# Side-chain swaps in a minibinder for a Marinoscillum lipocalin-like protein

Target, a lipocalin-like domain-containing protein from Marinoscillum (possibly one domain of it): MKPTSILIPFILLLISSCSQYDCCVLIDDERSLVGKWQVFEYGYSPGGGYIVEQVPDSPVQILEFKAGGVFSSNYTGLKDFNTYRVLVDSATDGYILSLAEVRTGRKSKETAEYSLVGEGDHLKLYYRYCIEGCHIGIKPLR

Starting minibinder, 66 residues: SPLEYFREQIEYYEREIRYYEEQLRRVPPGSREARFYRERLRYARNNLANARSFYELRLRLAAAAQ

Backbone model:
């Protein structure tokens, strides 16, 4: 029997690396986005530290991700976008949410890109163009 | 104040956009300089949109506290 601890962890690491990284990374992240999400916080850096503030629940601000890359939102900064993609950042192996406006099969020249960071059942969307970092936090809307 | 901070950010990016739009008009459309100015405009426009969004969130916080 025991061969055990060393061999078992080694085999599990090999299996786990394949299962956890390759199988789940692309498909599960896009599936886990599908649904409605409420903006509940935002963060920014005005100098002297990063500040996080809560967003009032009323009126609710929603990001909606539908299957097939369809996006909609009433959040002021994102209300004009209607498509999304999830991409892997080749530099960090992290995930990027890319939002775009497509009209009549033609892509607008404006896009918004966020680094996706999971935190429990919440997501933080870090806007890529903030000099010292900024984000919105979203949580599942029930 | 947080509202004044975001208003200052809005004004900064509005000025940056005007500057790069003017510079872009002064160079050949296919030039290396034109590509640089278009990229700077893209960054400034995106940051302006974000600053406006955070300004609106902070206004809602202020209203909710009243």
């Amino acid at each position: 029997m025991k061969p055990t601890s060393i061999l078992i962890p080694f085999i599990l690491l090999l299996i786990s690396s394949c299962s956890q990284y390759d199988c789940c990374v692309l498909i599960d992240d896009e599936r886990s986005l599908v649904g409605k999400w409420q903006v509940f916080e935002y963060g920014y850096s005005p100098g002297g530290g990063y500040i996080v503030e809560q967003v009032p629940d009323s009126p609710v601000q929603i990001l909606e991700f539908k299957a097939g890359g369809v996006f909609s939102s009433n959040y002021t900064g994102l209300k004009d976008f209607n498509t999304y993609r999830v991409l892997v950042d080749s530099a960090t192996d992290g995930y990027i949410l890319s939002l775009a406006e497509v009209r009549t099969g033609r892509k607008s020249k404006e896009t918004a890109e966020y680094s996706l960071v999971g935190e429990g059942d919440h997501l933080k969307l870090y806007y890529r163009y903030c000099i010292e970092g900024c984000h919105i936090g979203i949580k599942p809307l029930r | 104040s947080p509202l004044e901070y975001f208003r200052e950010q809005i004004e900064y990016y509005e000025r940056e956009i005007r500057y790069y739009e003017e510079q872009l008009r002064r160079v050949p459309p296919g030039s290396r300089e034109a590509r640089f100015y278009r990229e700077r405009l893209r960054y400034a426009r995106n940051n302006l949109a974000n600053a406006r969004s955070f300004y609106e969130l902070r206004l809602r916080l202020a209203a909710a506290a009243q």

The target site combined strand residues, including Tyr42, Tyr44, Tyr127, Cys134 and Ile136, with loop residues such as Pro56, Tyr75 and Tyr129. The binder lay against it mainly through helix 2, with additional contacts from helix 1. All structures and outcomes here came from prediction, and none was measured in a laboratory. Each variant was built on and compared with the baseline, the best design up to that point.

## The surface around target Tyr42 and Tyr44

The F54I swap replaced a helix 2 ring that rested against target Tyr42, Tyr44, Cys134 and Ile136. The variant ranked far worse and could not be placed reliably on the target. Isoleucine is also hydrophobic, but its shorter, branched side chain probably could not span this surface.

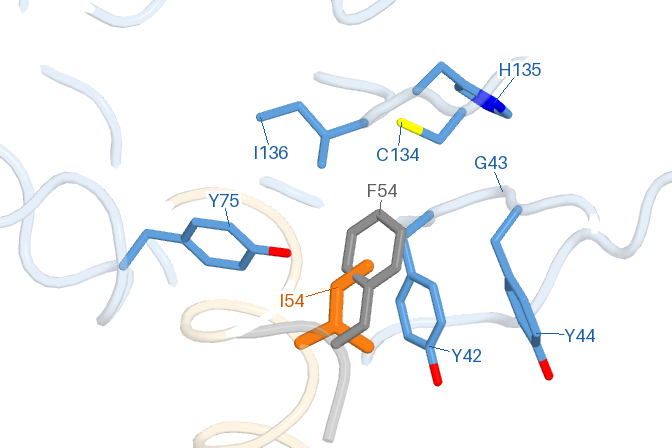
F54I near target Tyr42, Tyr44, Cys134 and Ile136, with the old side chain gray, the new one orange and target residues blue. Dashes in these pictures mark polar contacts in a single prediction; a bond that most other predictions lack is treated as absent in the text.

P2T and F6V were made together in helix 1, where Pro2 grazed target Tyr44 and Glu53, and Phe6 lay against target Tyr42 and Tyr44. The pair was predicted to weaken binding greatly, leaving no dependable binding mode. Valine may have been too short to reach the tyrosines, although the two swaps were not separated.

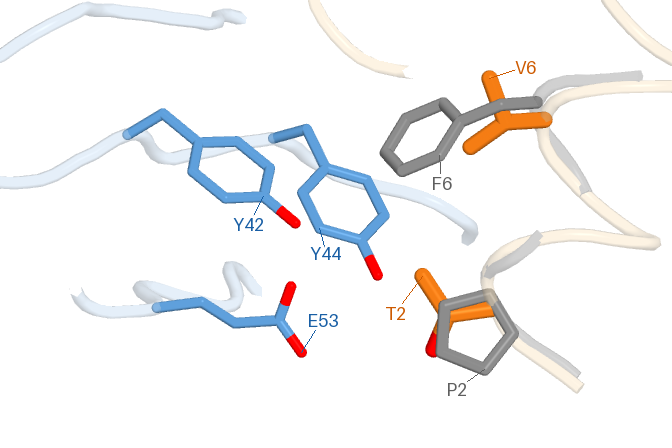
P2T and F6V laid onto the earlier pose, with target Tyr42, Tyr44 and Glu53.

## Along helix 2, from target Tyr127 to Pro56

N46G removed a binder side chain that leaned on target Tyr127, at a position that also made a backbone hydrogen bond to it. This variant ranked better and became the baseline. Gly46 only brushed Tyr127, while binder Arg60 gained contact with target Pro59. Glycine usually destabilizes a helix, so the gain may have reflected a closer fit once the side chain was gone.

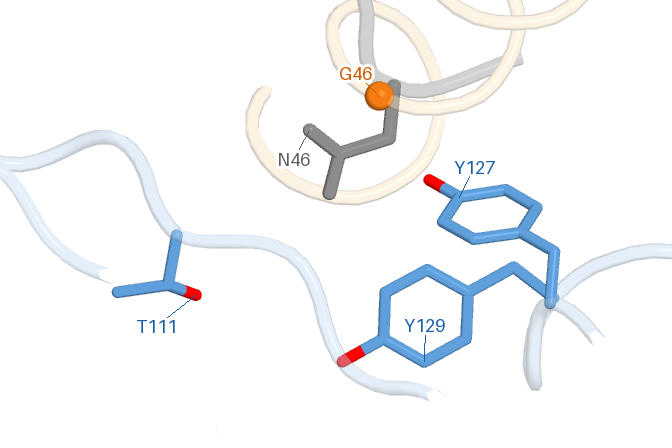
N46G with target Thr111, Tyr127 and Tyr129.

L57F enlarged a binder residue nestled among target Tyr42, Val55 and Tyr75. The swap was predicted to strengthen binding and was carried forward. Phe57 kept those neighbors and reached target Pro56 and Gln61, probably filling the hollow more completely. Elsewhere, binder Tyr5 gained a hydrogen bond to the backbone of target Ser45, and binder Arg60 lost one to Gln61.

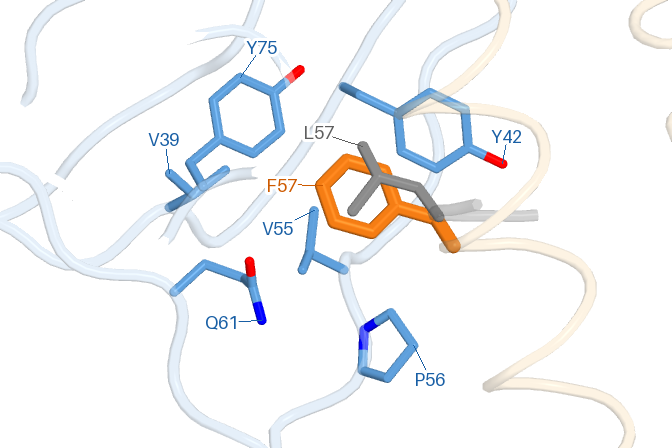
L57F with target Tyr42, Val55, Pro56, Gln61 and Tyr75.

F54A cut the binder ring that covered target Tyr42, Tyr44 and Ile136 down to a methyl group. It was computed to be highly unfavorable, and the binder's placement became uncertain. As with isoleucine, the likely cause was the loss of a broad nonpolar contact.

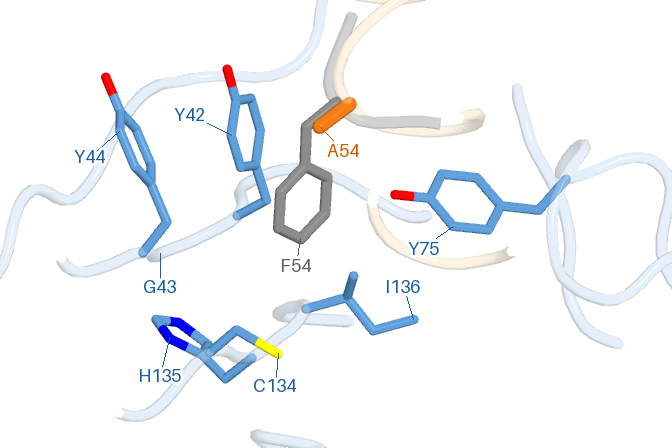
F54A with target Tyr42, Tyr44, Cys134 and Ile136.

Near the end of helix 2, L61K put a positive charge where leucine touched target Pro56. The ranking was essentially unchanged, and the baseline was kept. Lys61 only skimmed target Glu53 and Pro56, suggesting that little depended on this edge contact.

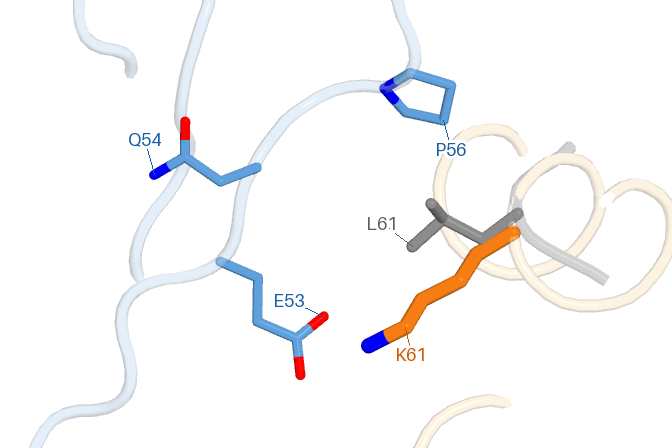
L61K with target Glu53, Gln54 and Pro56.

## The flanks: helix 1 and the target's Thr111 loop

F6L exchanged the helix 1 ring lying on target Tyr42 and Tyr44 for an aliphatic side chain. It was computed to be neutral and was not adopted. Leu6 retained only Tyr44, while binder Tyr5 gained contact with target Ser45. An aromatic ring thus seemed dispensable here, with leucine perhaps offering reach that valine lacked.

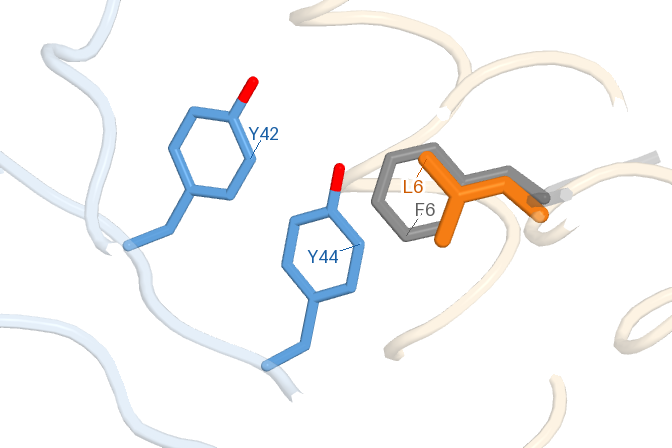
F6L with target Tyr42 and Tyr44.

R42N and S53A were combined in helix 2. Binder Arg42 had a hydrogen bond to target Thr111 and a salt bridge with Glu113; binder Ser53 touched target Tyr75 and hydrogen-bonded to the Gly77 backbone. The variant ranked better, and both swaps entered the baseline.

Asn42 formed hydrogen bonds with the backbone and side chain of Thr111, and Ala53 stayed against Tyr75. Binder Arg45 also gained contact with target Glu110, and binder Leu61 with target Tyr42 and Glu53. A compact polar fit at the loop or alanine's preference for helices could have helped, but neither swap was tested alone.

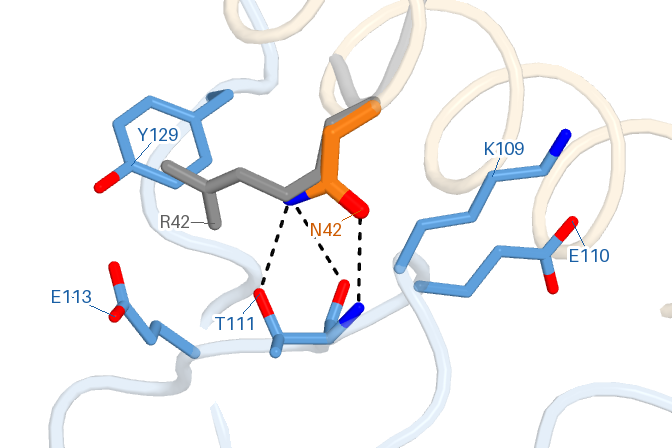
R42N with target Glu110, Thr111, Glu113 and Tyr129.

## The edge near target Glu53

Q9R and L61K changed binder Gln9, which had no consistent target partner in helix 1, and binder Leu61, now touching target Tyr42, Glu53 and Pro56. The variant ranked level with the baseline and was set aside. Arg9 likewise found no lasting partner, while Lys61 traded the leucine's contacts for a salt bridge with Glu53.

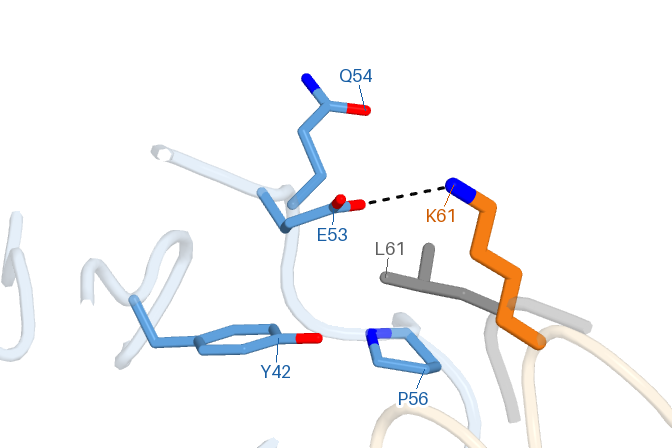
L61K with target Tyr42, Glu53 and Pro56.

L61K was then made alone, replacing the same leucine against target Tyr42, Glu53 and Pro56. Predicted binding was about the same, so leucine stayed. The Glu53 salt bridge formed again, while binder Phe54 lost contact with target Cys134 and binder Arg45 loosened from Glu110. An exposed charge pair competes with water and may only have offset the lost packing.

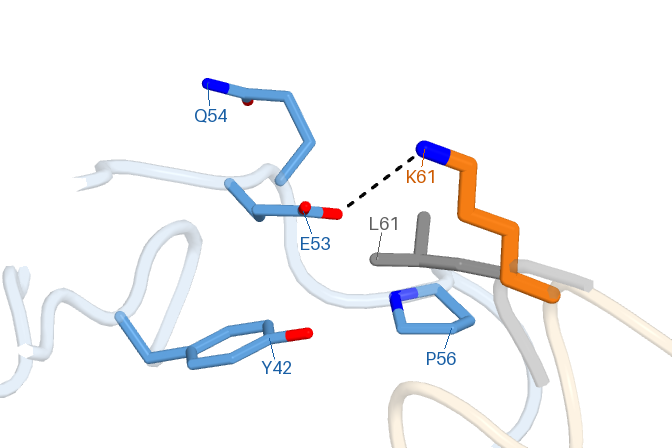
L61K alone, with target Tyr42, Glu53, Gln54 and Pro56.

## The central face of helix 2

Y43F and A49Q were introduced together. Binder Tyr43 lay against target Tyr129 and made a backbone hydrogen bond with Tyr127, while binder Ala49 scarcely reached target Gly77. The combination was computed to be strongly unfavorable. Phe43 kept the Tyr129 contact without the hydrogen bond, Gln49 pressed on Gly77, and binder Asn42 lost a hydrogen bond to target Thr111. The missing hydroxyl, crowding at Gly77, or both could have been responsible.

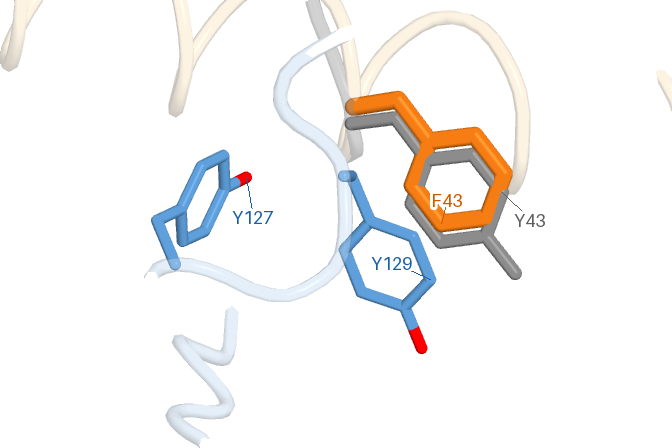
Y43F with target Tyr127 and Tyr129.

F57Y added a hydroxyl to the binder ring enclosed by target Tyr42, Val55, Gln61 and Tyr75. The variant ranked far worse, with no trustworthy model of the complex. A hollow that accepted leucine and preferred phenylalanine may have lacked the room, or a hydrogen-bond partner, for a polar tip.

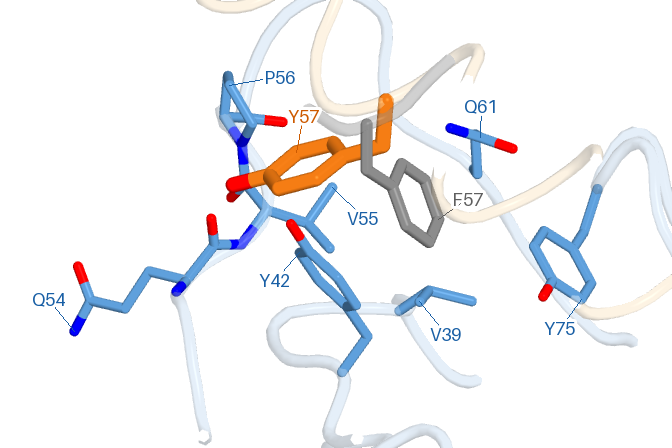
F57Y laid onto the earlier pose, with target Tyr42, Val55, Gln61 and Tyr75.

F54L and R60E altered binder Phe54, seated on target Tyr42, Tyr44, Cys134 and Ile136, and binder Arg60, which lay along target Pro56 and Pro59. Together they were predicted to weaken binding sharply, and no clear docking arrangement emerged. This agreed with the earlier replacements of Phe54, although the charge reversal at position 60 may have contributed.

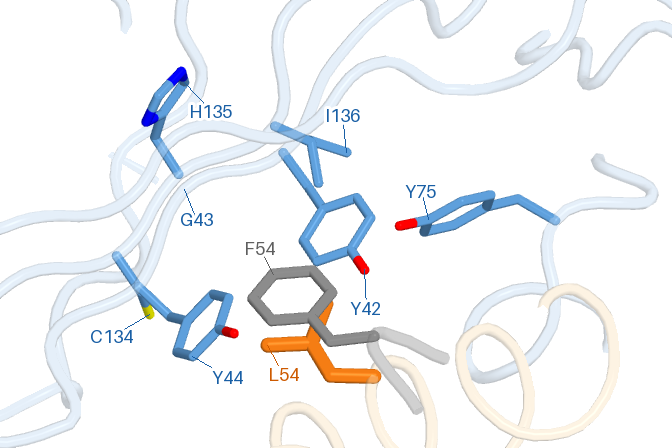
F54L with target Tyr42, Tyr44, Cys134 and Ile136.

G46F placed a large ring where the binder's glycine made only glancing contact with target Tyr127. It ranked far worse. Phe46 reached target Leu78, Phe81, Ala112, Tyr114 and Tyr127, but binder Tyr43 and Asn47 lost their hydrogen bonds to target Tyr127 and Tyr129, and binder Phe54 left Cys134. The added bulk probably shifted the helix, costing more than the new packing returned.

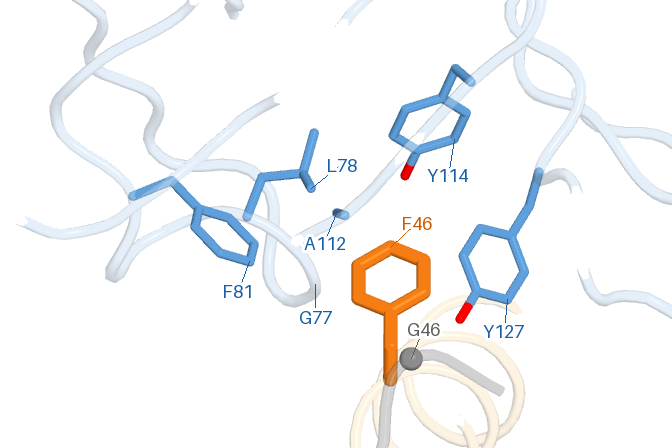
G46F with target Leu78, Phe81, Ala112, Tyr114 and Tyr127.

F6L was next paired with G46E, changing the binder ring on target Tyr42 and Tyr44 and the glycine just within reach of target Tyr127. The pair was computed to be very unfavorable, and the binder's position was unresolved. Because F6L alone had been neutral on an earlier baseline, glutamate was the likelier cause, bringing bulk and charge to an apparently tight spot.

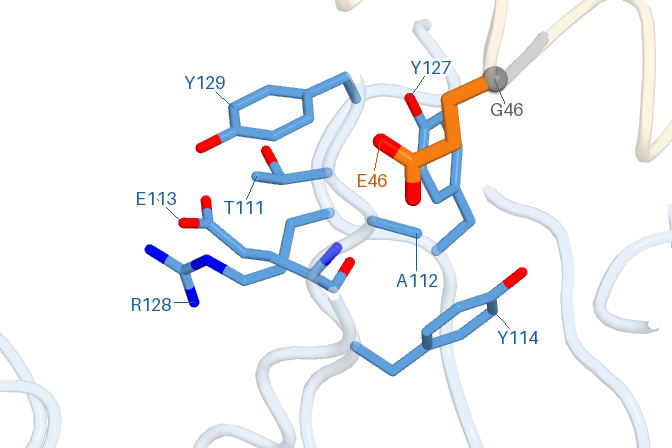
G46E laid onto the earlier pose, with target Glu113, Tyr114, Tyr127 and Tyr129.

## The tip of helix 1

P2A replaced the binder proline that lightly touched target Tyr44. The ranking hardly moved, and the swap was not retained. Ala2 made similarly faint contact, suggesting a peripheral position. This pointed toward F6V as the cause of the earlier P2T and F6V result, though threonine was never tested alone.

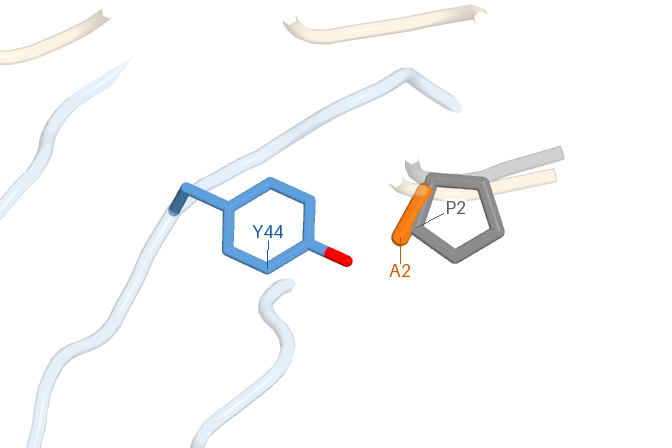
P2A with target Tyr44.

## Polar contacts around target Tyr127

N47Q lengthened by one methylene a binder side chain that rested on target Tyr127 and hydrogen-bonded to the Tyr129 backbone. Binding was predicted to weaken markedly, and the complex could not be modelled with confidence. A backbone partner has little freedom to move, so the longer amide may have overshot it.

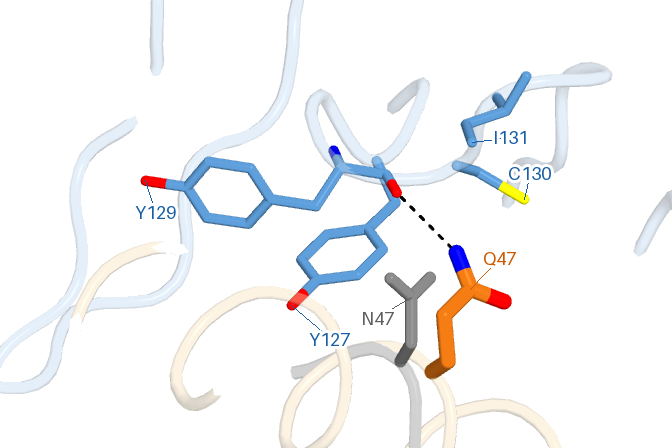
N47Q with target Tyr127, Tyr129, Cys130 and Ile131.

N50W enlarged a binder residue that hydrogen-bonded to target Tyr114 and contacted Tyr127. The variant ranked worse and was not kept. Trp50 preserved both interactions and extended to target Cys134, His135 and Ile136, but binder Asn42 and Tyr43 lost hydrogen bonds to target Thr111 and Tyr127. As at position 46, a large ring seemed to gain local contact at its neighbors' expense.

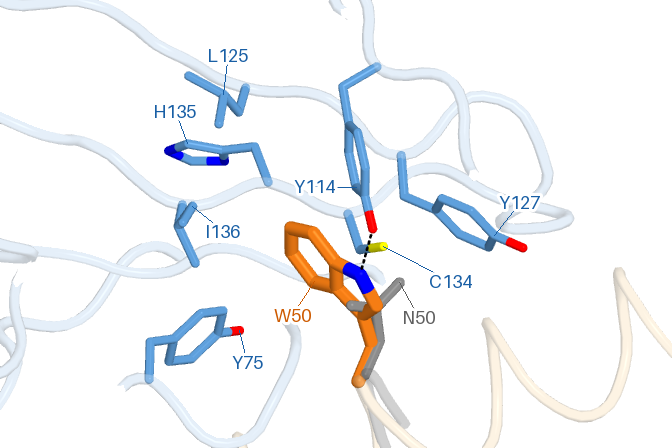
N50W with target Tyr114, Tyr127, Cys134, His135 and Ile136.

## The resulting interface

The best design carried R42N, N46G, S53A and L57F. It ranked far better than the starting design, and its interface was predicted with confidence.

Final sequence: SPLEYFREQIEYYEREIRYYEEQLRRVPPGSREARFYRERLNYARGNLANARAFYEFRLRLAAAAQ

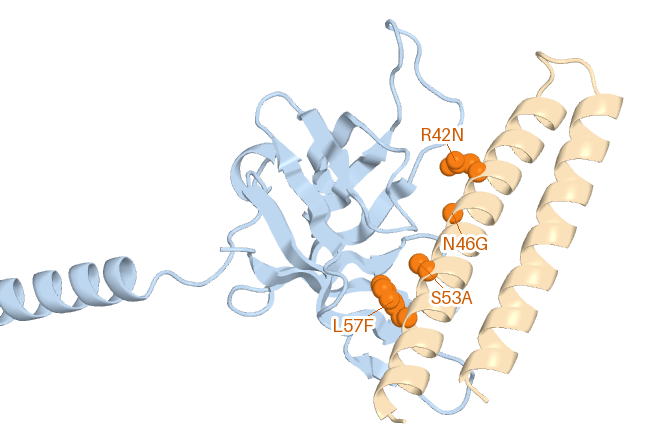
The whole final complex, with the target pale blue, the binder pale orange and side chains that differ from the start as orange spheres.

The predictions favored a pair of phenylalanines on binder helix 2: Phe54 across target Tyr42, Tyr44, Cys134 and Ile136, and Phe57 among target Tyr42, Val55 and Tyr75. Near target Tyr127 they favored a close fit, with glycine at binder position 46 and short amides at 47 and 50 to bond with the target's Tyr129 backbone and Tyr114. Binder Asn42 and Ala53 were supported only as a pair, and keeping Tyr43 with Ala49 was preferred to changing both.

The margins were more tolerant: binder position 6 accepted phenylalanine or leucine, position 61 leucine or lysine, and positions 2 and 9 appeared to matter little. The changes the predictions argued against were an aliphatic residue at binder position 54, a hydroxyl on the ring at 57, a longer amide at 47, and bulk at 46 or 50, even when it added contacts.